# Side-chain preferences of a nanobody directed at a RelE/ParE toxin

The target, a type II toxin-antitoxin system RelE/ParE family toxin: MIKSFADRRTSAMFQGKTPKGTPADLVARTQRKLVMIDQATQLDDLRVPPSNSLEALKGDRSSQHSIRVNDQWRICFVWQDGDAHDVEFCDYH

The starting nanobody: QVQLQESGGGLVQAGGSLRLSCATSTHLFSLFDFAWFRQAPGKEREFVAVLEYDGSRPDYANSVKNRFTISRDNAKNTVYLQMNSLKPEDTAVYYCAAALYSDLGDGILLIINWGQGTQVTVSS

The site comprises a helical stretch of the toxin, where Arg32 lies near Gln31, Val35, Met36 and Gln39, together with Phe14, Gln15 and the segment from Val48 to Ser51. Nanobody numbering is sequential, and every mutation is in the nanobody. All structures and binding changes are computed, not measured. Each mutant is made from, and compared with, the current lead, which is initially the starting design.

## The loops around the toxin's Arg32

Predicted binding by the p.Leu100Gly/p.Leu110Phe mutant trails far behind that of the current lead. In CDR3, Leu100 packs against the toxin's Val35 and Met36 and forms a backbone hydrogen bond with its Arg32, while Leu110 also meets Met36. The mutant has no reliable pose. Glycine removes a nonpolar side chain and adds flexibility, but either mutation could be responsible.

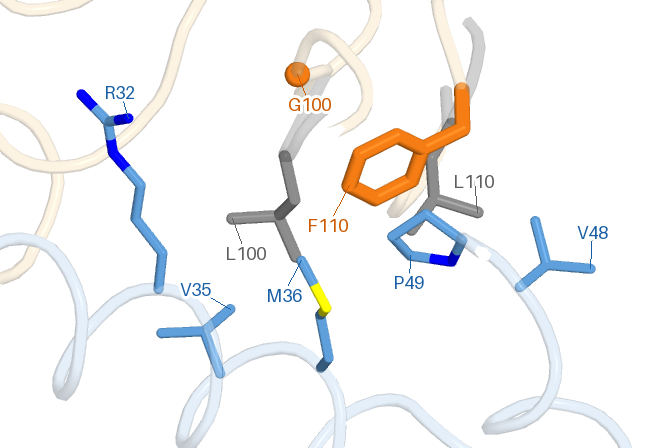
Mutations p.Leu100Gly and p.Leu110Phe near target Arg32, Val35 and Met36, with old side chains gray, new ones orange and target residues blue. These views use one predicted model apiece and draw its polar contacts as dashes; the description keeps to bonds found in a majority of the models.

The p.Tyr53Asp mutant's engagement with the target likely fades. Tyr53, in CDR2, rests against the toxin's Arg32. Aspartate offers a complementary charge, yet the complex cannot be placed with confidence, suggesting that the ring's broad surface matters more.

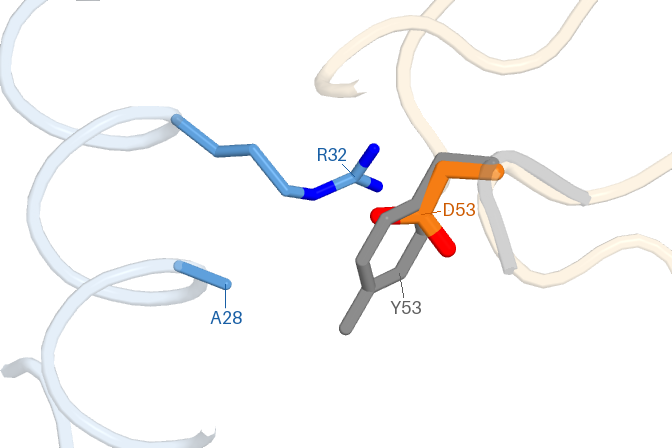
Mutation p.Tyr53Asp, overlaid on the earlier pose, beside target Ala28 and Arg32.

In predicted binding, p.Tyr53Glu is a step backward from the current lead. The pose is again uncertain, so a longer acid appears no substitute for the ring against the toxin's Arg32.

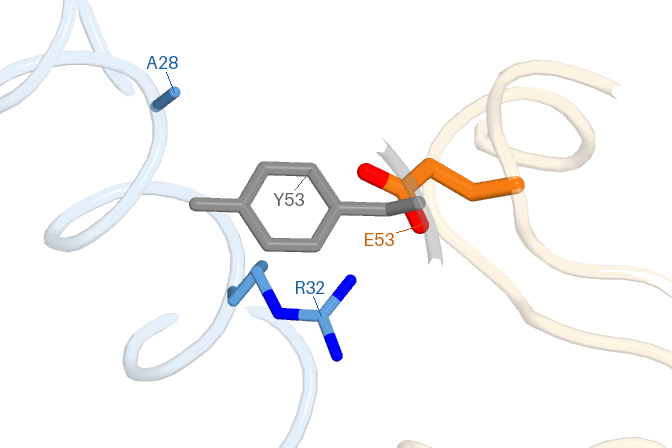
Mutation p.Tyr53Glu beside target Ala28 and Arg32.

The p.Leu31Glu/p.Tyr101Phe mutant's modelled grip is far looser than before. In the lead, CDR1 Leu31 contacts the toxin's Gln31 and hydrogen-bonds through the backbone to its Arg32, and CDR3 Tyr101 lies against its Pro49. No dependable pose remains. Burying a charge in place of leucine may be costly, although the mutations are not separated here.

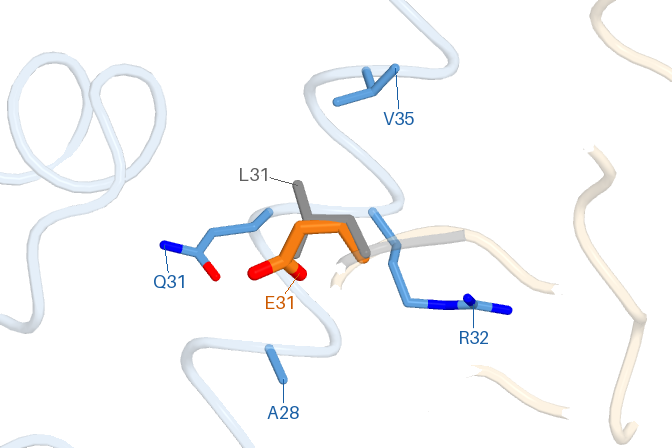
Mutation p.Leu31Glu, overlaid on the earlier pose, near target Gln31, Arg32 and Val35.

The p.Leu100Tyr/p.Ile108Arg form is expected to grip the target much less tightly, and its placement is unresolved. Tyrosine may crowd the space that Leu100 fills against the toxin's Val35 and Met36. Alternatively, arginine may be unwelcome where CDR3 Ile108 grazes the target's nonpolar Val48 and Pro50.

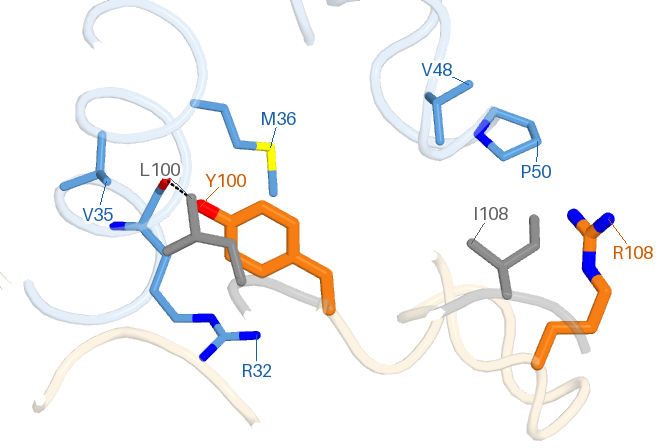
Mutations p.Leu100Tyr and p.Ile108Arg near target Val35, Met36, Val48 and Pro50.

Carrying p.Leu31Val and p.Tyr101Phe, the binder forms a stronger predicted interaction, and this mutant becomes the current lead. Val31 keeps the backbone bond and packs against the toxin's Ala28 and Arg32 as well as Gln31. Phe101 leaves the target's Pro49 and takes over Leu100's backbone bond to Arg32. The binder's His27, Leu28 and Leu104 gain contacts with the toxin's Gln15, Gln31 and Ser51, respectively. Since the p.Leu31Glu mutant also carried Phe101, the contrast between them points to position 31.

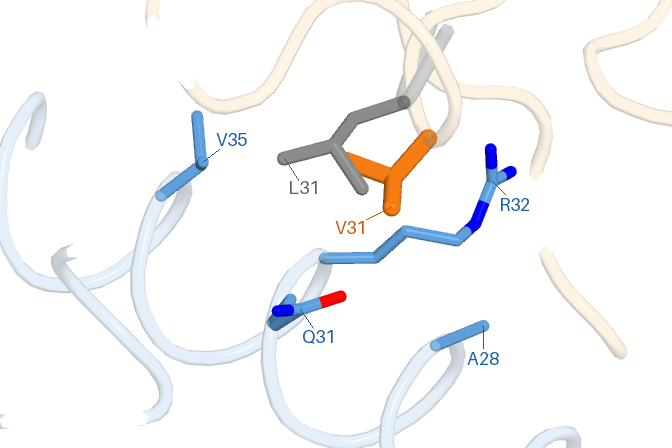
Mutation p.Leu31Val among target Ala28, Gln31, Arg32 and Val35.

## CDR3 and the surface from Val35 to Ser51

Predicted binding by the p.Leu100Ile/p.Leu110Phe mutant falls below that of the current lead. Ile100 retains the toxin's Arg32 and Met36 but loses Val35. Whereas Leu110 now only brushes target Met36, Phe110 settles on Val48 and Pro49. The binder's Leu28, Val31 and Ile112 each give up some packing, so the ring's new contacts may come at the expense of the wider fit.

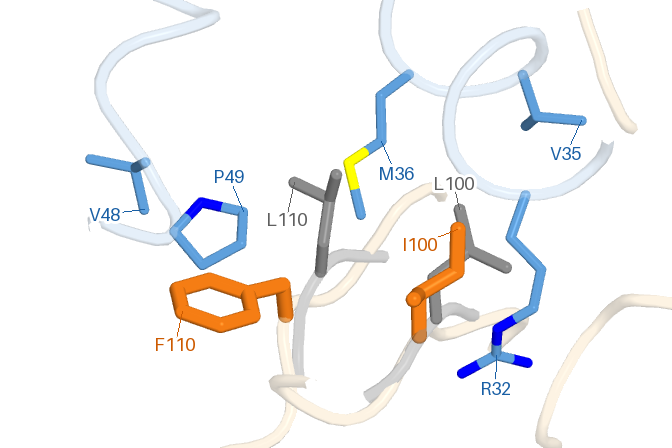
Mutations p.Leu100Ile and p.Leu110Phe with target Arg32, Val35, Met36, Val48 and Pro49.

The p.Leu104Val/p.Leu110Val mutant's engagement likely intensifies, and both mutations are carried forward. Val104, in CDR3, keeps the toxin's Ser51 but releases Pro50, and Val110 trades a faint contact with Met36 for faint ones with Val48 and Pro49. These contacts do not explain the gain.

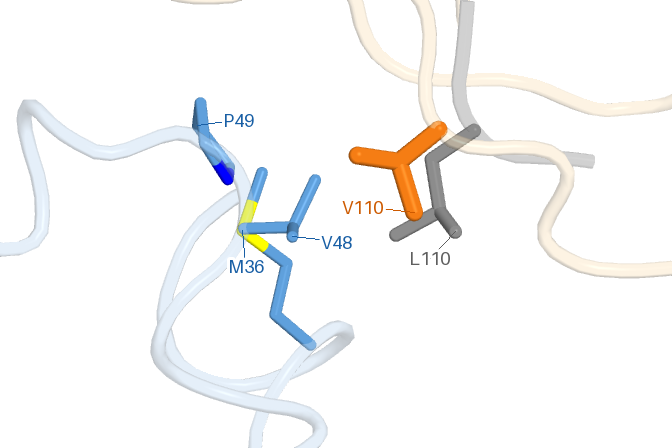
Mutation p.Leu110Val near target Met36, Val48 and Pro49.

In terms of predicted binding, p.Asp33Ala with p.Ile112Phe is a large step backward, leaving no trustworthy pose. In the lead, CDR1 Asp33 forms a salt bridge with the toxin's Arg32, and CDR3 Ile112 packs on its Val35 and Gln39. Alanine cannot pair with arginine, a plausible cause, though the added ring is not excluded by this mutant alone.

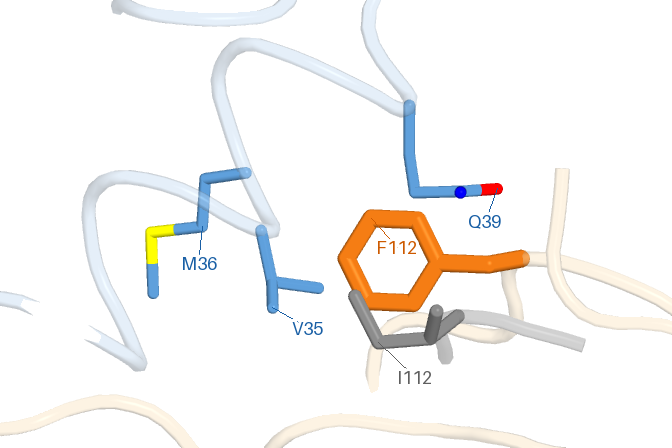
Mutation p.Ile112Phe near target Val35, Met36 and Gln39.

## CDR1 and CDR3 along the helix

The p.Phe32Tyr/p.Leu100Ile mutant's computed grip is tighter than before, making it the current lead. Tyr32, in CDR1, rests on the toxin's Val35 as phenylalanine did, and Ile100 covers the same Arg32, Val35 and Met36 as leucine. With the partners unchanged, the source of the gain is unclear. Ile100 can evidently be accommodated, which casts suspicion on Phe110 in the earlier pairing.

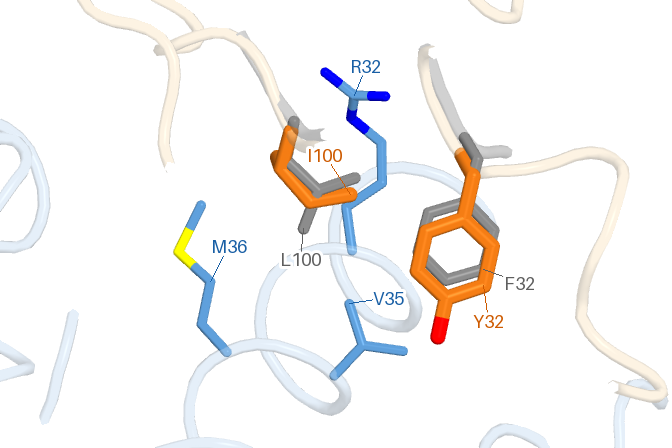
Mutations p.Phe32Tyr and p.Leu100Ile against target Arg32, Val35 and Met36.

The p.Val31Leu/p.Val110Phe form is predicted to hold the target far less tightly. Leu31 keeps the backbone bond to the toxin's Arg32 but no longer packs against it. Position 110 shifts from target Val48, where valine now packs, to Met36. The binder also loses Leu28's contact with target Gln31 and Ile112's backbone bond to Gln39.

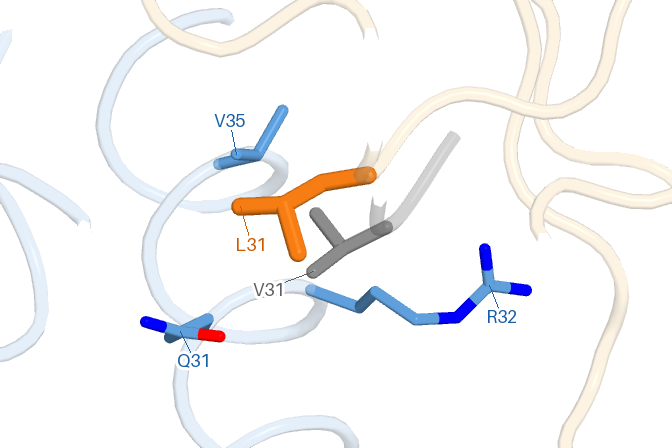
Mutation p.Val31Leu near target Gln31, Arg32 and Val35.

Carrying p.Val31Leu alone, the binder forms a much weaker modelled interaction than the current lead. Leucine reaches the toxin's Val35 but again gives up packing on Arg32, and the same Leu28 and Ile112 contacts disappear. This reversion is therefore sufficient for a large loss without Phe110. Compact, β-branched valine probably lets CDR1 seat better on the helix.

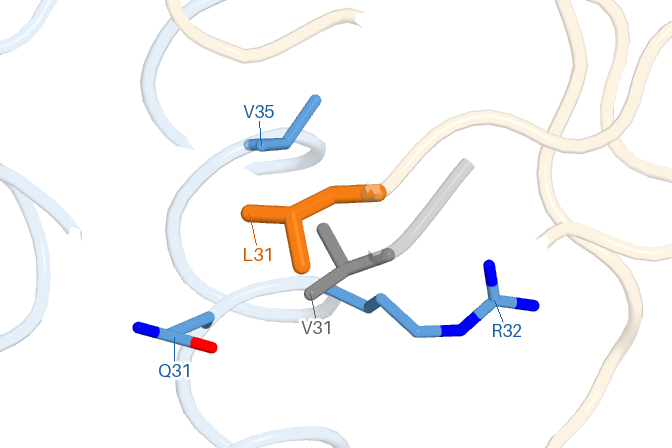
Mutation p.Val31Leu on its own, with target Gln31, Arg32 and Val35.

Predicted binding by the p.Ile112Phe mutant surpasses that of the current lead, which it replaces. The ring adds the toxin's Met36 to existing packing on Val35 and Gln39, although the backbone bond to Gln39 is lost. The binder's His27 and Leu28 gain packing on target Phe14 and Val35, respectively. Broader nonpolar coverage seems to outweigh the lost bond. This also implicates p.Asp33Ala in the earlier double mutant, albeit on a different background.

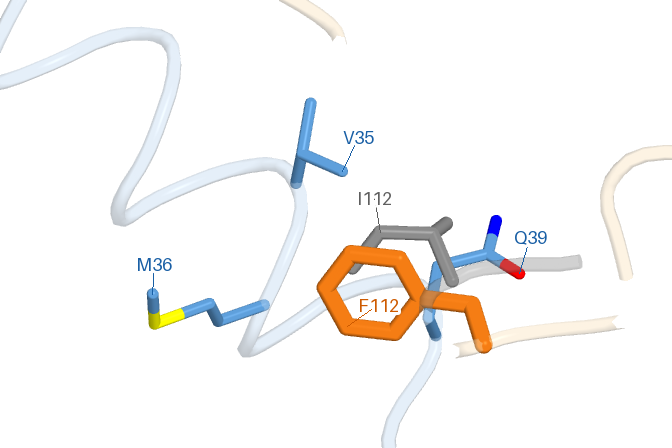
Mutation p.Ile112Phe against target Val35, Met36 and Gln39.

## The polar contacts and their neighbors

The p.Tyr53Trp/p.Val104Thr mutant's engagement likely weakens. Trp53 stays on the toxin's Arg32 and extends to Ala28, while Thr104 meets Ser51 as valine did. Neither loses a partner, so the contacts leave the decline unexplained.

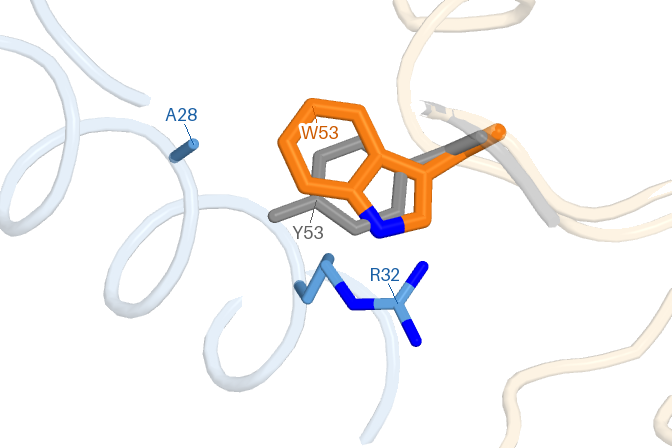
Mutation p.Tyr53Trp beside target Ala28 and Arg32.

For predicted binding, p.Asp33Ser with p.Ser102Arg is a major setback, and no credible pose emerges. Serine cannot reproduce Asp33's salt bridge to the toxin's Arg32. Arginine, meanwhile, replaces a small CDR3 residue that packs on target Pro49 and hydrogen-bonds to Ser51. Lost charge pairing, added bulk or both could account for the result.

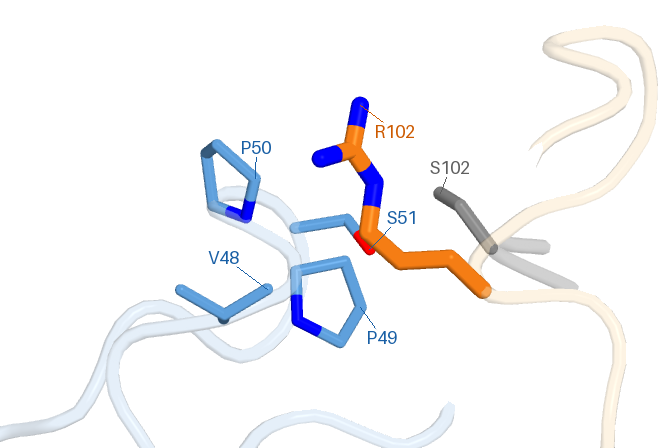
Mutation p.Ser102Arg near target Pro49, Pro50 and Ser51.

The p.His27Met/p.Phe101Glu mutant's expected grip is about as tight as before, and the lead is retained. In CDR1, Met27 gives up histidine's hydrogen bond to the backbone of the toxin's Phe14 but packs on both Phe14 and Gln15. Glu101 preserves the backbone bond to target Arg32, which may explain why so different a side chain is tolerated, although offsetting effects remain possible.

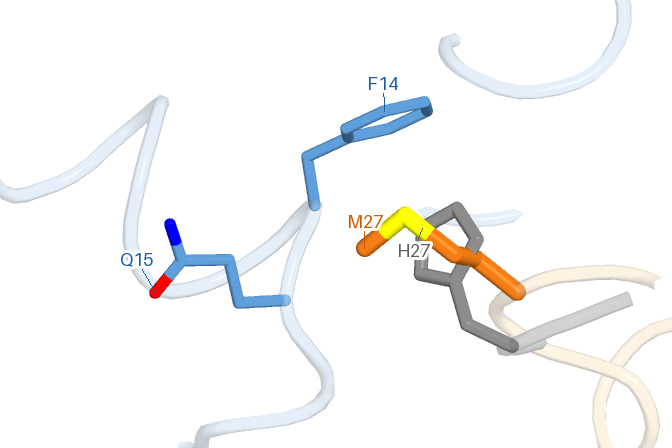
Mutation p.His27Met beside target Phe14 and Gln15.

The p.Tyr32Gln/p.Ile100Asp form is modelled to grip far less tightly, and it adopts a different pose. Gln32 leaves the toxin's Val35 and only skims Arg32, Val48 and Pro49. Asp100 abandons the helix for target Pro49, Pro50 and Ser51, hydrogen-bonding to the serine. Polar residues presumably suit the Val35 and Met36 patch poorly, and the new bonds do not compensate.

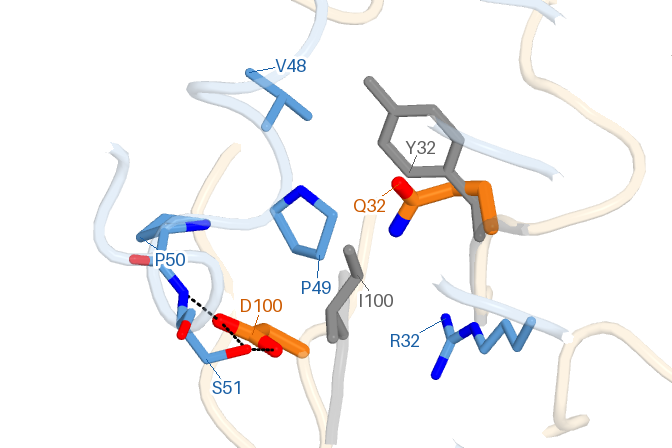
Mutations p.Tyr32Gln and p.Ile100Asp, with the old binder overlaid on the new pose, near target Arg32, Val48, Pro49, Pro50 and Ser51.

## What the target asks of a binder

The best design is the lead established by p.Ile112Phe, which also carries p.Leu31Val, p.Phe32Tyr, p.Leu100Ile, p.Tyr101Phe, p.Leu104Val and p.Leu110Val. Its interface is confidently modelled, and its predicted binding far exceeds that of the starting nanobody.

Its sequence: QVQLQESGGGLVQAGGSLRLSCATSTHLFSVYDFAWFRQAPGKEREFVAVLEYDGSRPDYANSVKNRFTISRDNAKNTVYLQMNSLKPEDTAVYYCAAAIFSDVGDGILVIFNWGQGTQVTVSS

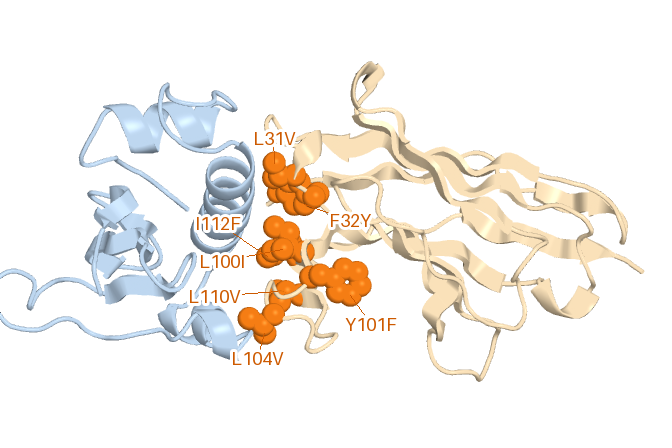
The whole complex, with the target pale blue, the binder pale orange and side chains that differ from the start as orange spheres.

The predictions favor enclosing the toxin's Arg32 with compact Val31, aromatic Tyr53 and acidic Asp33, supported by backbone bonds at binder positions 31 and 101. The target's Val35 and Met36 favor nonpolar cover, supplied by the binder's Leu28, Tyr32, Ile100 and Phe112. Along the toxin's Val48 to Ser51 segment, the favored design uses modest side chains: Ser102, Val104, Ile108 and Val110. Its Asp103 forms salt bridges with target Arg29 and Lys33, though this position is untested. Binder positions 27 and 101 appear more permissive.

The clearest predicted penalties come from leucine at binder position 31 and acids at 53. Evidence from paired mutations also argues against removing the charge at 33, glutamate at 31, glycine, tyrosine or aspartate at 100, phenylalanine at 110, and arginine at 102 or 108.